Interviewer: A tryptophan sits on one helix of our target, a Fis family transcriptional regulator from Bdellovibrionota, with charged residues all around it.

The target sequence is: MMHKNNRVDFVGFTPDAEQKWLVEAEITKLLDRAPGQSSLSAVICSEAEGFSAKIQISSFSNNFEAYSTSIDLYGVMNKIDTELGNQFAAWKRERFRPQVS

The starting design, an 83-residue minibinder, is: SAIRRLKEALEEALRKGDIESAKRALKALKRYKEEIENPSSRLEFIAKKVVYFVVKAAIDGELSKSARKQLERLRELVRKYFN

What kind of evidence do we have?

Designer: None of these binders has been made or assayed, so every structure and outcome is computed. In the starting model, the binder meets the target through its helices 3 and 4, the latter covering that tryptophan, W21. Each candidate is compared with the incumbent, the best design so far.

Interviewer: Would K49L+Y52H+F53Y leave the binder binding any differently from the start?

Designer: Yes, far more weakly, by prediction. These helix 3 residues all begin against target K29, with binder K49 also forming salt bridges to target E26 and D81, and Y52 hydrogen bonding to target D32. The candidate cannot be placed reliably on the target, so no single swap can be blamed.

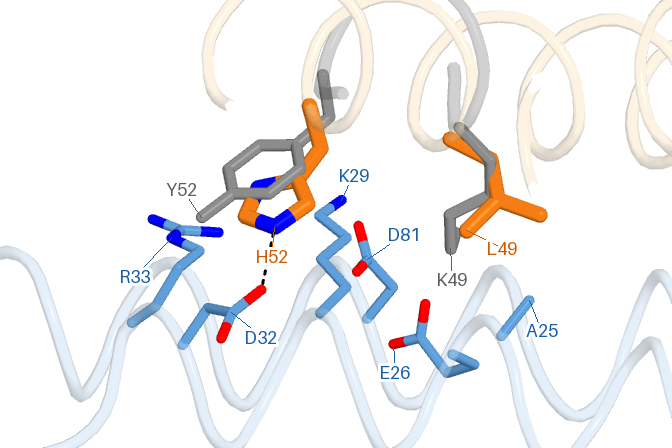
K49L and Y52H beside target A25, E26, K29, D32, R33 and D81, with old side chains gray, new ones orange and target residues blue. In every panel, a dashed line is a polar contact in that particular model; the description keeps to bonds found in a majority of the models.

Interviewer: Could Y52H+F53Y+R73V weaken the interaction?

Designer: Yes, it is predicted to. Binder H52 keeps the tyrosine's contacts, and Y53 hydrogen bonds to the target backbone at A25 and K29. On helix 4, V73 still touches target W21 but gives up arginine's salt bridge to E24. Binder K49 also loses target D81, so lost charge pairing may be the cost.

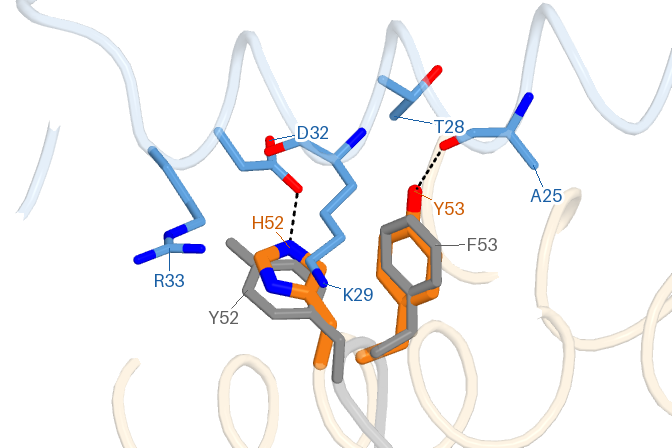
Y52H and F53Y with target A25, T28, K29, D32 and R33.

Interviewer: In which direction does F45W+Y52H+L77V push binding?

Designer: Steeply downward, in the prediction. Binder F45 normally nestles among target L22, A25, E26, Y74 and M77, while binder L77 leans on target E18. Tryptophan may be too bulky, or valine too short, but without a dependable model of this complex those remain guesses.

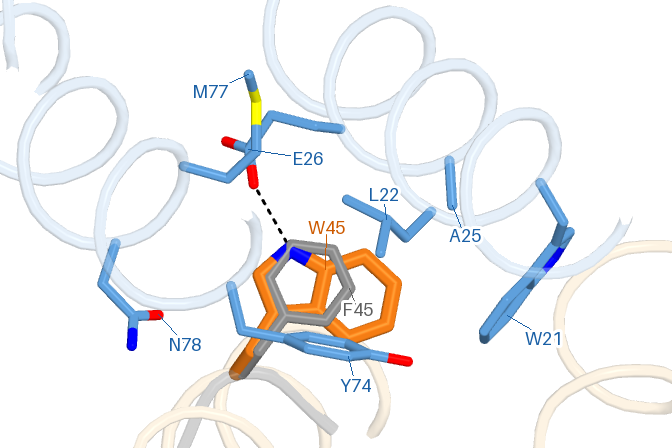
F45W among target W21, L22, A25, E26, Y74, M77 and N78.

Interviewer: Would L77I make the binder better?

Designer: Probably not; it looks worse. This helix 4 side chain moves from target E18 to W21. Other binder residues also gain contact with W21, but the salt bridges from binder R73 to target E24 and binder K80 to target E18 disappear. Branching nearer the backbone may shift how the helix sits.

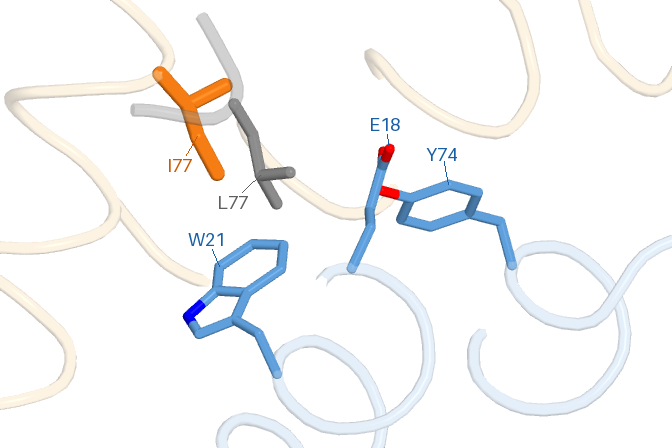
L77I near target E18, W21 and Y74.

Interviewer: Compare E44I+Y52H+F53Y with the incumbent: which binds more tightly?

Designer: The candidate, by a wide predicted margin, so all three swaps carry forward. On helix 3, I44 rests against target N78 without glutamate's hydrogen bond. Binder H52 keeps the bond to target D32, and Y53 lies against target T28. Elsewhere, binder R42 gains a salt bridge to target E18, and K48 bonds to the backbone of target N78. Removing a negative charge near an acidic surface may help. However, the earlier Y52H+F53Y candidates carry other swaps, so nothing isolates E44I.

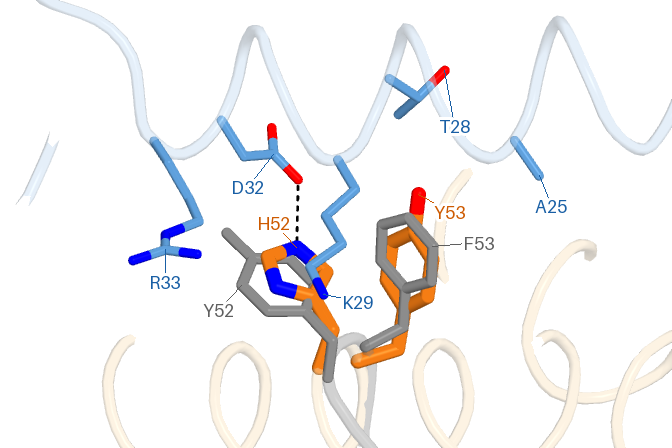
Y52H and F53Y alongside target A25, T28, K29, D32 and R33.

Interviewer: Weaker or stronger: the binder with S66E+Q70A+R73V?

Designer: Much weaker, as modelled. On helix 4, position 66 makes no lasting contact either way, A70 only grazes target W21, and V73 covers it as arginine does. The losses appear on helix 3, where F45 leaves target A25 and K48 loses its hydrogen bonds to target N78 and T82. Which swap causes that is unclear.

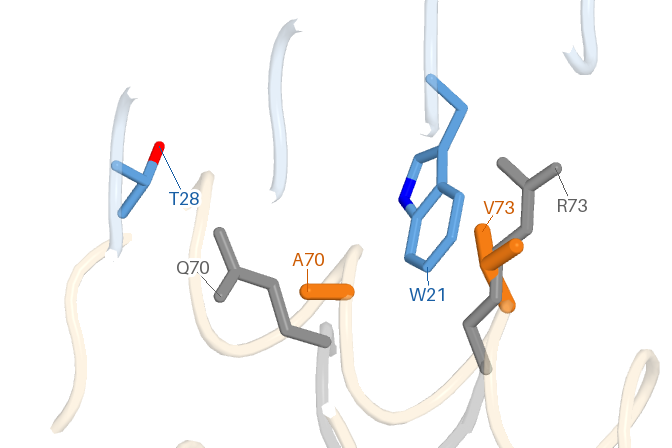
R73V and Q70A with target W21 and T28.

Interviewer: Would R42H change how well the binder holds the target?

Designer: Yes, it is expected to hold more weakly. Histidine at this helix 3 position still lies on target Y74, but the salt bridge to target E18 goes. Binder Y81 picks up a hydrogen bond to E18, apparently without making up the difference.

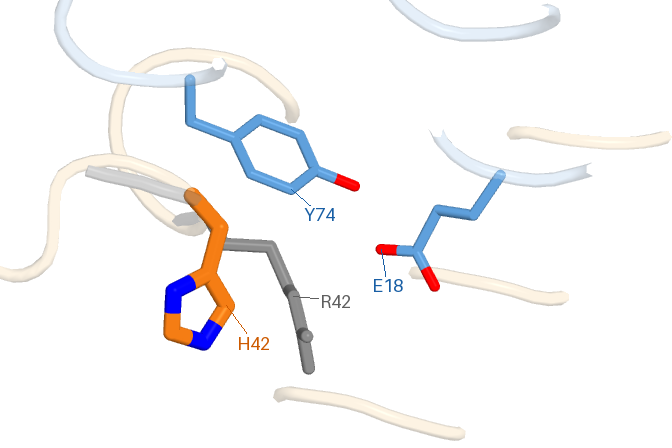
R42H beside target E18 and Y74.

Interviewer: Could R42V weaken the interaction?

Designer: Yes, and the predicted loss is large. Valine also keeps target Y74 and forfeits E18. Despite some new contacts nearby, binder F45 loses target A25 and E26. Both substitutions suggest that arginine's reach and charge help seat this helix.

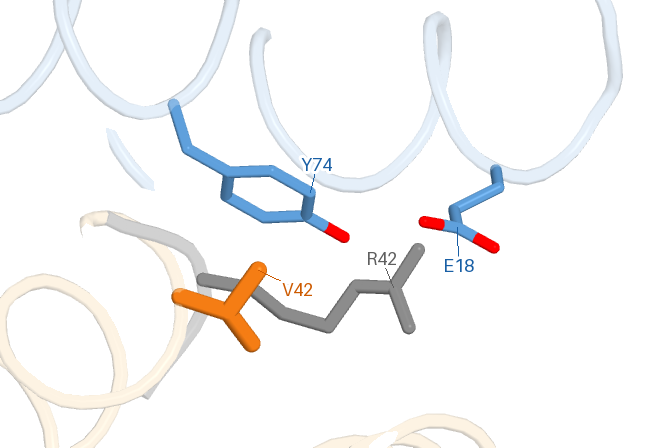
R42V beside target E18 and Y74.

Interviewer: In which direction does K27R push binding?

Designer: Nowhere; predicted binding stays about level. Neither side chain at this helix 2 position engages the target steadily, and the incumbent keeps its lysine.

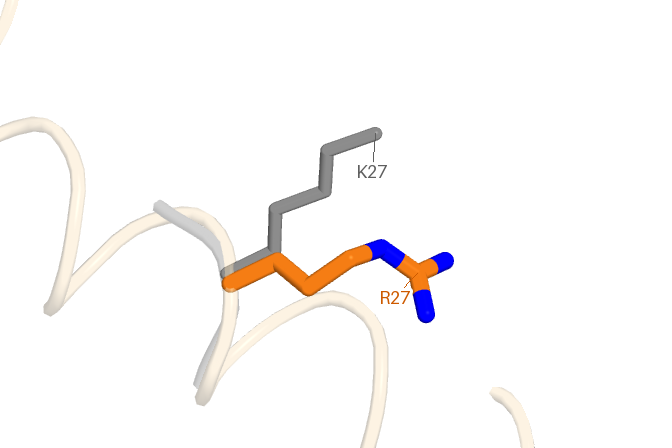
K27R, with no target residue near enough to draw.

Interviewer: Would K49W make the binder better?

Designer: Probably not; it looks far worse. Binder K49 lies along target E26 and K29, pairing with the glutamate. Tryptophan gives that up for packing and a backbone hydrogen bond at target A25. Its broad, rigid ring may fit poorly between those long side chains.

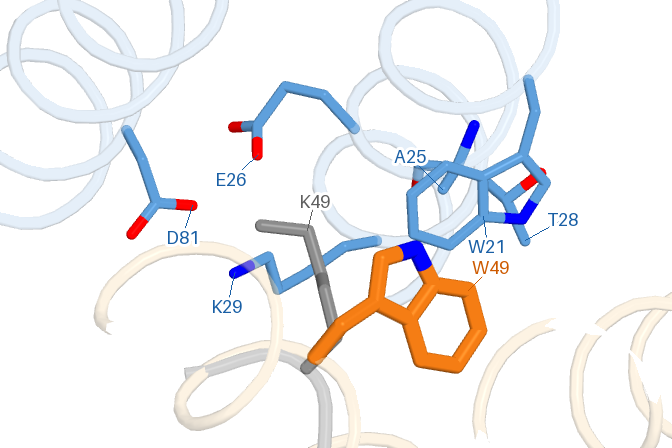
K49W among target W21, A25, E26, T28, K29 and D81.

Interviewer: Between K49L and the incumbent, which binds more tightly?

Designer: The K49L candidate is predicted to, and it becomes the incumbent. Leucine sacrifices the salt bridge but keeps the packing against target E26 and K29 and adds A25. It also removes a positive charge beside target K29, plausibly easing repulsion. Binder L77 gains target E18 and L22, and K80 pairs with E18, though binder F45 and K48 lose some contacts. So a swap from an unfavorable combination, our first candidate, can help in another setting.

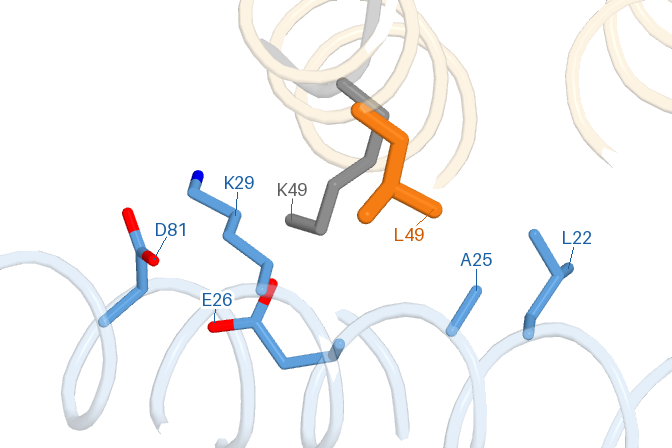
K49L among target L22, A25, E26, K29 and D81.

Interviewer: Weaker or stronger with I46S?

Designer: Far weaker, by computation. Binder I46 only brushes target L22, and serine makes no stable contact, which hardly explains so large an effect. Isoleucine may support helix 3 within the binder's own fold.

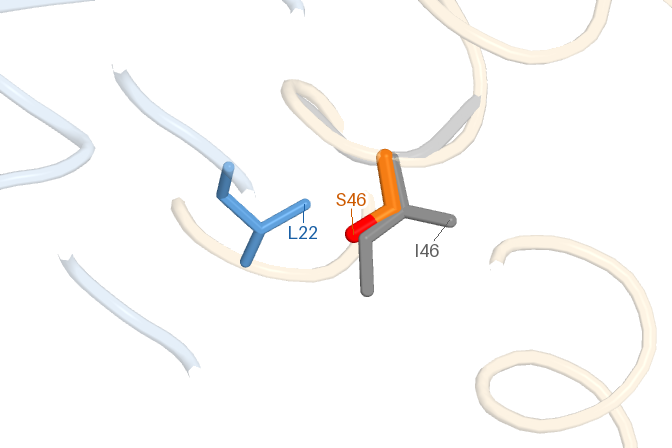
I46S near target L22.

Interviewer: Would Q70N leave binding any different?

Designer: No, essentially no different in the prediction. Both amides rest on target W21. Binder R73 gains a salt bridge to target E18 without evident benefit, and Q70 stays.

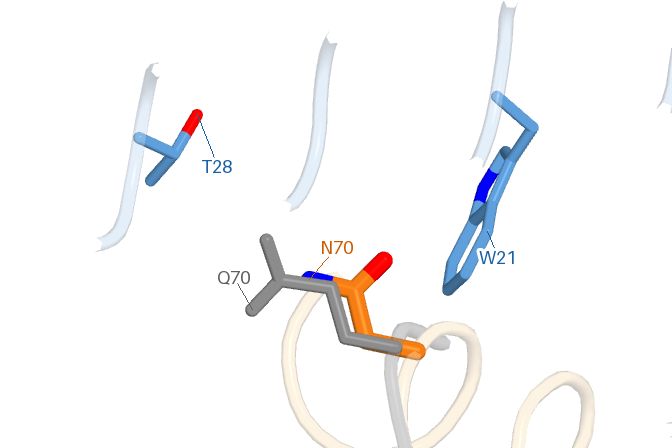
Q70N with target W21 and T28.

Interviewer: Could N38K+L49Q+Q70N weaken the interaction?

Designer: Yes, it is expected to weaken it greatly. Binder position 38, in a loop, has no persistent contact before or after. Q49 bonds to the backbone of target A25 but loses leucine's contact with E26, while N70 leaves target W21 and just skims T28. Binder Y53 also loses its hydrogen bonds to the target backbone. Since Q70N alone looks neutral, L49Q is a reasonable suspect, though it is not isolated.

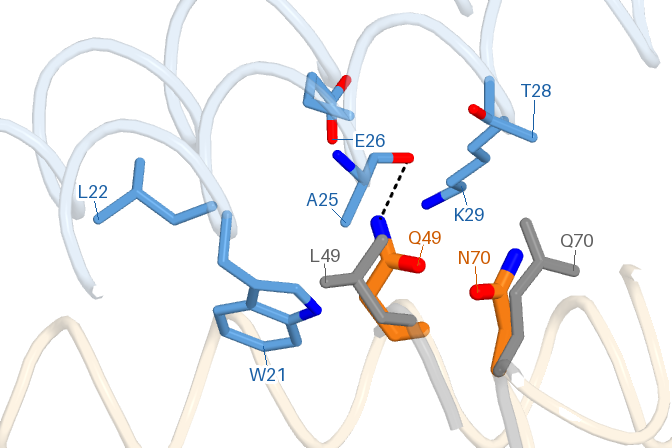
L49Q and Q70N with target W21, L22, A25, E26, T28 and K29.

Interviewer: Which way does L49P+H52Y+L77H push binding?

Designer: Sharply downward, as computed. In the incumbent, L49 covers target A25, E26 and K29, H52 bonds to target D32, and L77 meets target E18, W21 and L22. No trustworthy arrangement emerges for the candidate. Proline may disrupt helix 3, and histidine may suit leucine's greasy surroundings poorly.

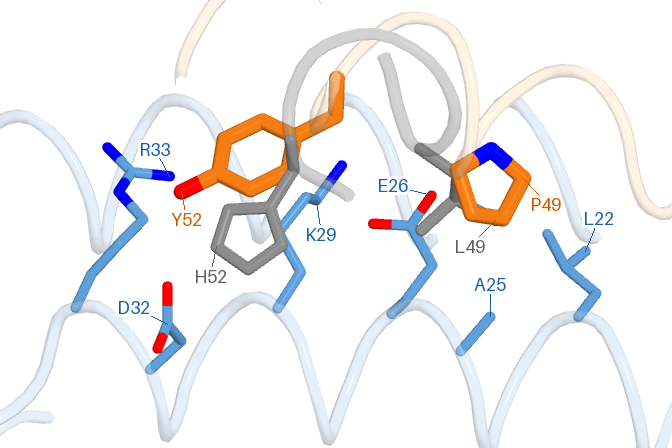
L49P and H52Y with target L22, A25, E26, K29, D32 and R33.

Interviewer: Would F45M+K48Y+Y81H make the binder better?

Designer: Probably not; it looks about unchanged, and the incumbent stays. Binder M45 retains target L22, E26, Y74 and M77, while H81 preserves tyrosine's packing and hydrogen bond with target E18. Binder Y48 abandons lysine's links to target D81 and T82 and scarcely reaches K29. The swaps could each be tolerated, or their effects could cancel.

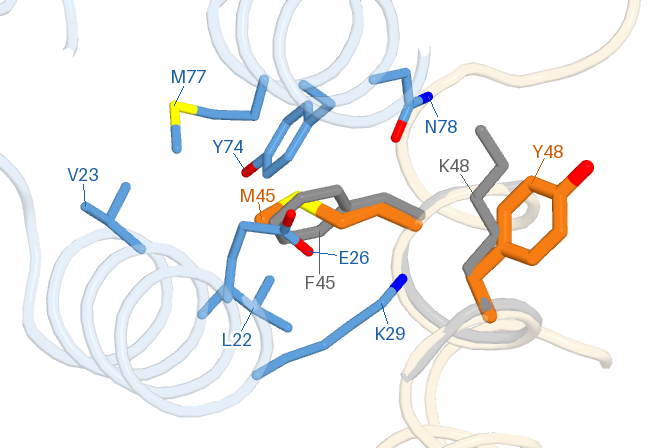
F45M and K48Y with target L22, V23, E26, K29, Y74, M77 and N78.

Interviewer: Which design comes out best overall?

Designer: The one carrying E44I+K49L+Y52H+F53Y, which is predicted to be far better than the start and has a confidently modelled interface.

Its sequence is: SAIRRLKEALEEALRKGDIESAKRALKALKRYKEEIENPSSRLIFIAKLVVHYVVKAAIDGELSKSARKQLERLRELVRKYFN

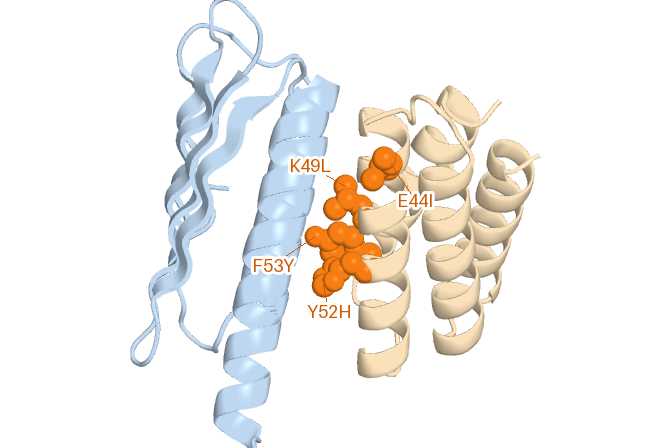
The whole final complex, with the target pale blue, the binder pale orange and side chains that differ from the start as orange spheres.

Interviewer: What does this target want from a binder?

Designer: The predictions favor a nonpolar middle on helix 3: I44 against target N78, F45 among target L22, Y74 and M77, and L49 across target A25, E26 and K29. Methionine may also serve at 45. Polar groups flank that middle. Binder H52 and K56 engage target D32, Y53 bonds to the target backbone, and K48 reaches target D81 and T82, though it may be replaceable. Arginine is preferred at 42, over target Y74, even though its salt bridge is absent from the final model.

On helix 4, they favor surrounding target W21 with binder Q70, R73, L74 and L77, while K80 and Y81 hold target E18. They argue against serine at binder position 46, tryptophan at 49, isoleucine at 77, and histidine or valine at 42. F45W, L49P, L49Q and R73V also look risky, although that evidence comes only from combinations.